# Designing a minibinder for a MarR family regulator

The target is a MarR family transcriptional regulator from Pseudomonadota.

Target sequence: MSRVKSSPLIQLVDEVSRLQGRFTSLFEPVQSYSGLKRMGDLVLNAVYEADSPPTVPQIGRSLGHPRQVIQRVVNELAADGLLERLPNPDHKRAPLLGVTDRGRALKETTDDVALDIANTFLQYAADAEECTRLARELRELRRALEAFARETQEADEA

Starting binder sequence: MSRIDEIFDELERILEEIKGKLSPKDRRKAEALKAKLPEARRAVREAKARDPQHAKILLQSILGALRFVAERAEDPAAFGELIEYARRASAEL

This is the structural model for those sequences.
Amino acid sequence: MSRVKSSPLIQLVDEVSRLQGRFTSLFEPVQSYSGLKRMGDLVLNAVYEADSPPTVPQIGRSLGHPRQVIQRVVNELAADGLLERLPNPDHKRAPLLGVTDRGRALKETTDDVALDIANTFLQYAADAEECTRLARELRELRRALEAFARETQEADEA
Amino acid sequence: MSRIDEIFDELERILEEIKGKLSPKDRRKAEALKAKLPEARRAVREAKARDPQHAKILLQSILGALRFVAERAEDPAAFGELIEYARRASAEL
């Protein structure tokens, strides 16, 4: 037996990685429906859900991807008429991003498809209460990891 | 009759036809699947009213889910007609 896999945290990381692959497969029809690649869906959603219009660097930090990758995706979404660039009074060279009416309609109808896929899985193959419980427990662990990283970073930086 | 109604009518027919051949546990599974079909039919019809592509995706998901459940029966061979019909109907959408 691998010494590494006896660690409860490493076992969990392995299962989360495998689960991510299965969720990607389950929701693949959403990308077929939207016509967007996965990064396109993620960036459109990030702008759609932002409390205020974000910049490319802000999206990059939020999604954990390099600014250059986000910029390329934003350019593609803007060319497709799904995002628009807005003036940024604080930074003339870093426009704010907004979702166009067409982008909003696409995002919202795409969400309907995703919900129907999720609800079908829940009706036939899963327990909704268990999904809710697991999501809460994973969120608590995520918050603990964020706090741990913050505290060790502050200790190192001092 | 719409393609959606043809599919759901055939699913109901197959599930009713095989009931007599099933173990008690598998008969309960078939009855549970059949009980879900009226709501599934309404959901697909509502999706079609918004967008035929949405309805296609939802119907393919439902057909796949029916296969998933039937393949995990005590005797999946007794569900063979359902499994094959769901596969074929999904591929032809």

All structures and binding effects described here are computed, and none has been measured.

## Helix 3 and its neighbors

Does changing the binder's alanine 65 to leucine strengthen or weaken the complex? It is predicted to weaken it greatly. Ala65, in helix 3, rests against the target's Tyr124, and leucine also reaches Thr120 and Phe121. The extra contact does not explain the loss, though a branched side chain may fit awkwardly here. The starting design remains the current lead.

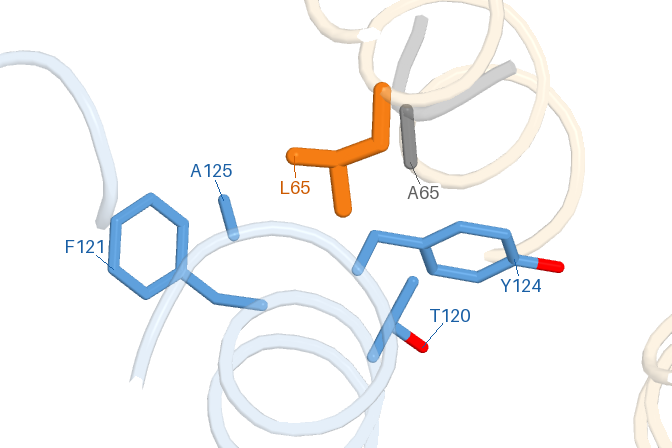
Alanine 65 to leucine beside Thr120, Phe121 and Tyr124, with the old side chain gray, the new one orange and target residues blue. Dashes in these pictures mark polar contacts in a single prediction; the discussion ignores those that don't recur across predictions.

How is binding affected by glutamine 53 to lysine with alanine 65 to methionine? Negatively, in the prediction. Lys53 keeps glutamine's contact with the target's Tyr33 and adds hydrogen bonds to the backbone of Ser32 and Tyr33. Met65 reaches the same target residues as leucine did. These contacts offer no clear reason for the decline, and the pair is set aside.

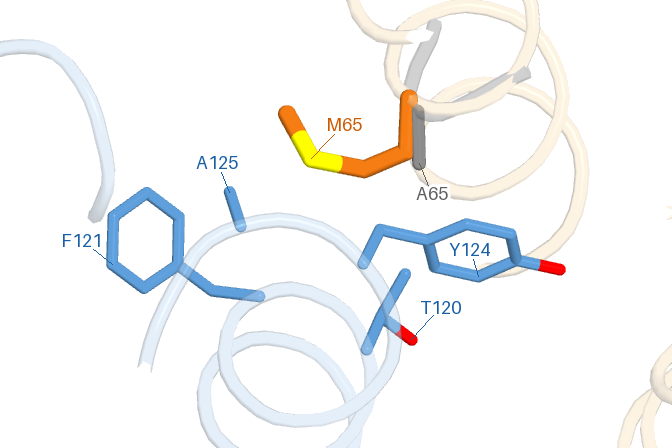
Alanine 65 to methionine near the target's Thr120, Phe121 and Tyr124.

With glutamine 53 to leucine and isoleucine 57 to tyrosine, does the candidate match, exceed or fall short of the current lead? Its predicted binding falls far short, with no reliable placement on the target. In the lead, Ile57 nestles against the target's Tyr33, Val113 and Ile117. Tyrosine may be too bulky there, while leucine removes a polar group at 53. Either edit could be responsible.

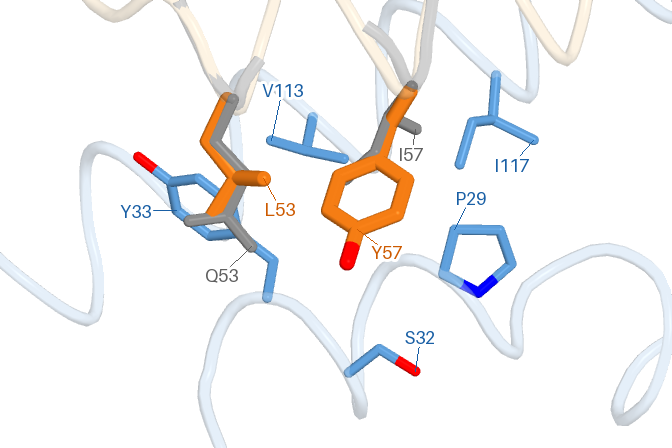
Isoleucine 57 to tyrosine and glutamine 53 to leucine near the target's Tyr33, Val113 and Ile117.

What happens if we go with glutamine 53 to asparagine and leucine 58 to arginine? Predicted binding gets much weaker. The original residues lie against the target's Tyr33 and Asp116, respectively. Arginine might seem a natural partner for aspartate, but the modelled complex is too uncertain to show any such pairing, or whether the shorter asparagine still reaches Tyr33.

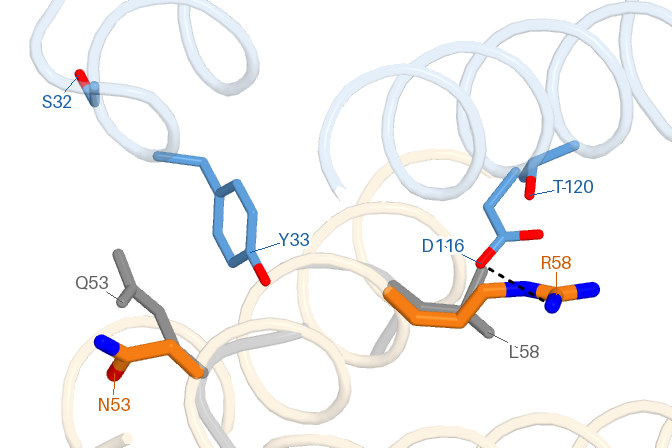
Leucine 58 to arginine and glutamine 53 to asparagine near the target's Tyr33 and Asp116.

## Around the target's Asp112 and Asp116

Do arginine 50 to glutamate and leucine 58 to histidine undermine the current lead? Yes, predicted binding declines. His58 keeps leucine's contact with the target's Asp116 and adds a hydrogen bond. However, where Arg50 in helix 2 only grazed the target's Asp112 and Asp116, Glu50 puts a negative charge close to Asp112. Repulsion may outweigh the new bond, although the edits are not tested separately.

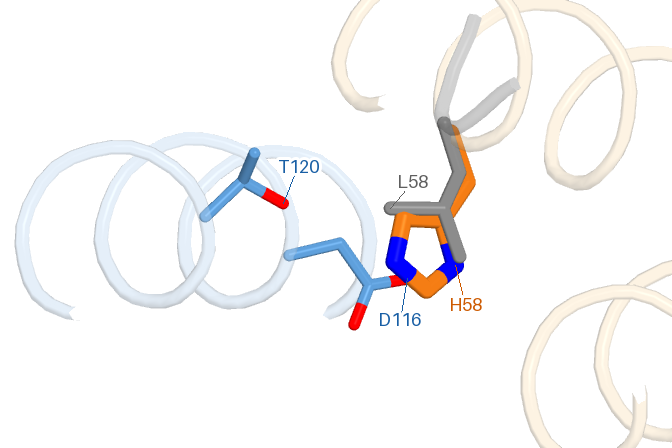
Leucine 58 to histidine beside the target's Asp116 and Thr120.

Do lysine 36 to phenylalanine and histidine 54 to leucine tighten or loosen the complex? They are predicted to loosen it severely, leaving no dependable binding arrangement. In the lead, Lys36 hydrogen-bonds to the backbone of the target's Gln123 and leans on Tyr124. His54 bonds to the target's Asp116 while touching Asp112 and Val113. Neither replacement side chain can make those hydrogen bonds, a plausible cause of the loss.

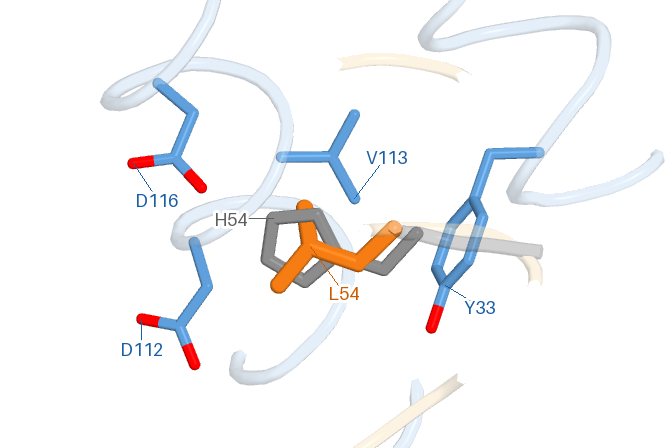
Histidine 54 to leucine, laid onto the earlier design's pose, near the target's Asp112, Val113 and Asp116.

## Along the target's helix from Asp112 to Ala125

How does binding respond to serine 61 to phenylalanine, phenylalanine 68 to tyrosine and valine 69 to tryptophan? Positively, by prediction, and this candidate becomes the current lead. Ser61 touched only the target's Thr120, whereas Phe61 also reaches Leu26, Ile117 and Phe121, a nonpolar patch suited to an aromatic ring. Tyr68 and Trp69 keep their predecessors' contacts with the target's Ala125 and Tyr124, respectively, while the binder's Ile57 loses touch with Val113 and Ile117. Filling the patch is an appealing explanation, but the credit belongs to the edits as a group.

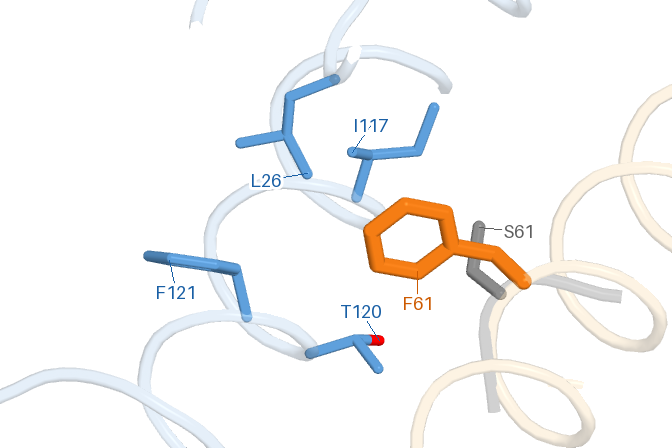
Serine 61 to phenylalanine among the target's Leu26, Ile117, Thr120 and Phe121.

Does a candidate with serine 2 to aspartate and histidine 54 to arginine retain, exceed or fall short of the lead's binding? It is predicted to fall far short. Position 2, in a loop, has no lasting target contact either way. Arg54 keeps histidine's packing and forms salt bridges with the target's Asp112 and Asp116. Yet the binder's Lys36 loses its bond to Gln123, and Phe61 loses contact with Phe121. The longer arginine may shift the binder, gaining charge pairs at the expense of fit elsewhere.

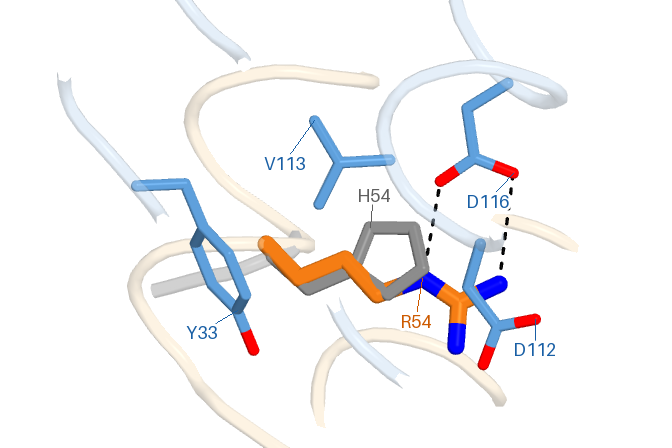
Histidine 54 to arginine beside the target's Asp112, Val113 and Asp116.

What happens if we make alanine 65 to leucine on this lead? Predicted binding gets weaker. Leucine again extends from the target's Tyr124 to Thr120 and Phe121. The binder's Arg50 gains a salt bridge with Asp116, but its Tyr68 comes away from Ala125. As on the starting design, leucine may not sit comfortably here.

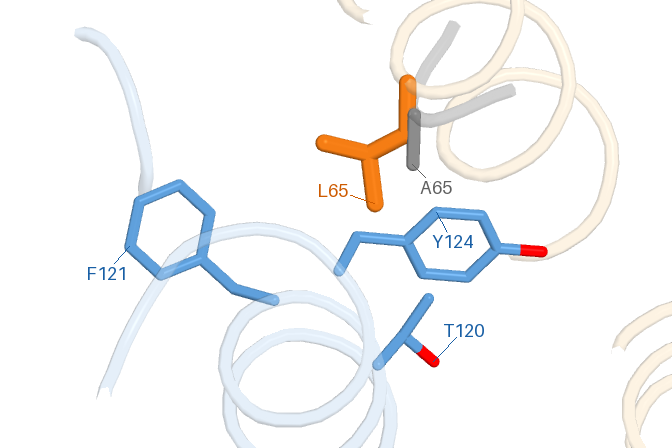
Alanine 65 to leucine against the target's Thr120, Phe121 and Tyr124.

Does isoleucine 62 to glutamine undercut what the current lead does well? No, it improves predicted binding and is carried forward. Ile62, in helix 3, merely brushed the target's Thr120 and Tyr124, while Gln62 settles against Thr120. A flexible, polar side chain may suit the threonine better, though no hydrogen bond is seen. Because it comes alone, this edit can take the credit.

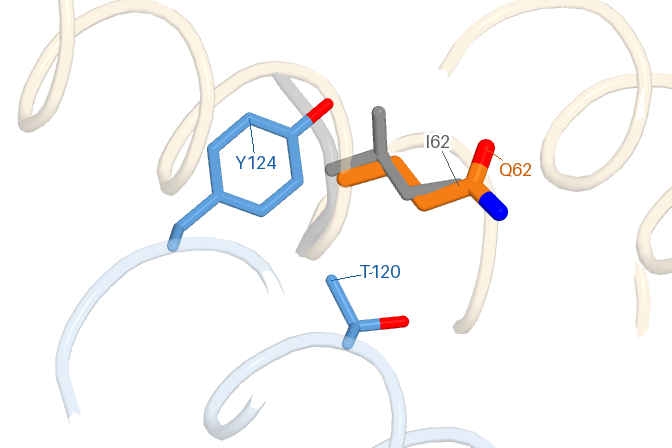
Isoleucine 62 to glutamine near the target's Thr120 and Tyr124.

## The binder's helices and connecting loop

Do isoleucine 57 to tryptophan, leucine 58 to phenylalanine and phenylalanine 61 to leucine strengthen or weaken the complex? They weaken it sharply in the prediction, and the binder's position becomes uncertain. In the lead, Ile57 meets the target's Tyr33, Leu58 meets Asp116, and Phe61 covers the patch around Ile117. Rings at 57 and 58 may crowd the interface while leucine underfills the patch, but these effects cannot be separated.

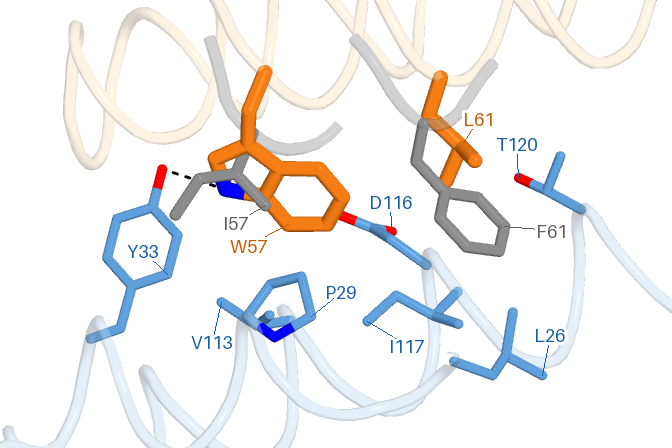
Phenylalanine 61 to leucine and isoleucine 57 to tryptophan near the target's Leu26, Tyr33 and Ile117.

How is binding affected by leucine 33 to tyrosine, aspartate 51 to tyrosine and alanine 65 to glutamine? Very negatively, the prediction suggests, with no trustworthy pose. In the lead, the binder's Leu33 and Ala65 both touch the target's Tyr124, and Asp51, in the loop, hydrogen-bonds to the target's Tyr33. All the replacements are larger, so they may disturb the fit around both target tyrosines.

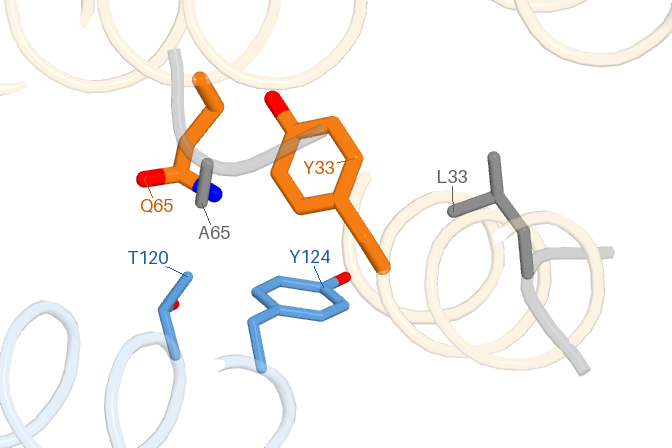
Alanine 65 to glutamine and leucine 33 to tyrosine near the target's Thr120 and Tyr124.

Do arginine 50 to tyrosine and leucine 58 to valine leave the candidate level with, above or below the current lead? Far below in predicted binding, again without a convincing pose. The lead's Arg50 now forms a salt bridge with the target's Asp112, which neutral tyrosine cannot reproduce. Valine is shorter than leucine and less suited to a helix, so it may also meet the target's Asp116 less well.

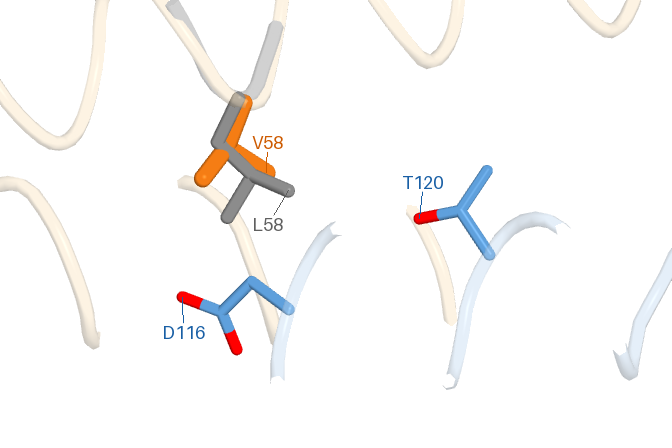
Leucine 58 to valine near the target's Asp116 and Thr120.

What happens if we apply glutamine 53 to lysine and alanine 65 to methionine to the present lead? Predicted binding improves, and both edits are kept. Lys53 adds a backbone hydrogen bond to the existing contact with the target's Tyr33. Met65 spans the target's Thr120, Phe121 and Tyr124, where alanine reached only Tyr124. This pair set the starting design back despite similar contacts, so its value appears to depend on the intervening edits at 61, 62, 68 and 69. Those may help accommodate the flexible methionine, though its effect is never separated from that of Lys53.

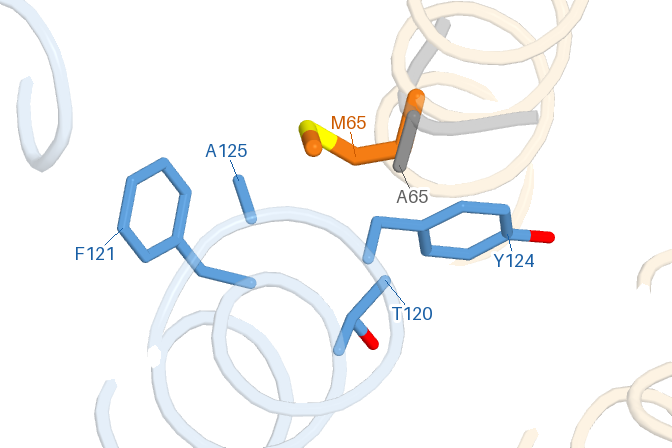
Alanine 65 to methionine alongside the target's Thr120, Phe121 and Tyr124.

Do arginine 28 to glutamate, serine 90 to alanine and alanine 91 to glutamate undermine the current lead? No, the candidate keeps pace in predicted binding. Position 28 in helix 2 and positions 90 and 91 in helix 4 make no sustained target contact before or after, which probably explains why little changes. The lead stays as it is.

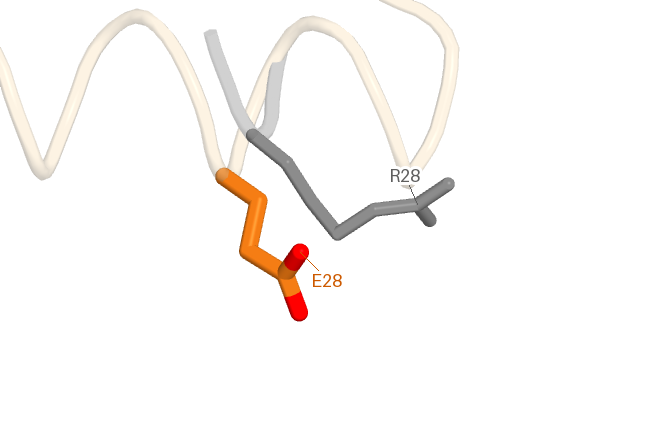
Arginine 28 to glutamate, with no target residue close enough to be drawn.

## The whole interface

The best design carries Lys53, Phe61, Gln62, Met65, Tyr68 and Trp69. It is predicted to bind far better than the starting design, and its interface is modelled with confidence.

Final binder sequence: MSRIDEIFDELERILEEIKGKLSPKDRRKAEALKAKLPEARRAVREAKARDPKHAKILLQFQLGMLRYWAERAEDPAAFGELIEYARRASAEL

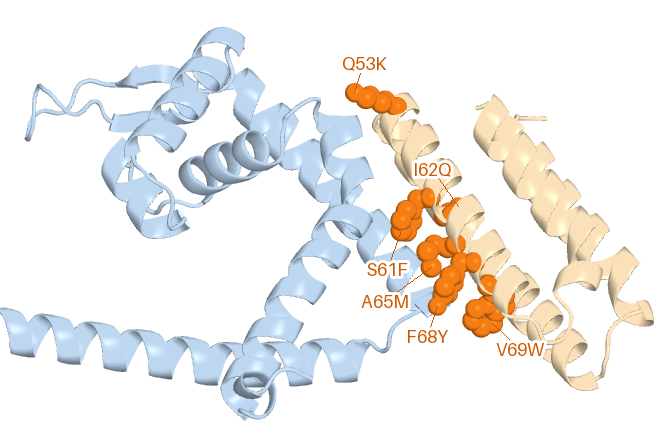
The final complex, with the target pale blue, the binder pale orange and side chains that differ from the start as orange spheres.

The predictions favor a binder whose helix 3 covers the target's nonpolar surface. That means an aromatic ring at 61 against Leu26, Ile117 and Thr120, tyrosine at 68 against Ala125, and Leu33 and Trp69 against Tyr124. They favor glutamine at 62, and methionine at 65 together with Lys53 once the neighboring edits are present.

Polar contacts frame this core. The binder's Lys36 bonds to the backbone of Gln123, its Asp51 and Lys53 hold the target's Tyr33, and its Arg50 and His54 face the acidic Asp112 and Asp116, with Arg50 finally pairing with Asp116.

The predictions argue most directly against leucine at 65. Less certainly, since these edits came with others, they discourage losing the positive charge at 50, replacing His54 or Leu58, and placing a large ring at 57. Added contacts alone do not ensure better predicted binding, so each side chain needs judging alongside its neighbors.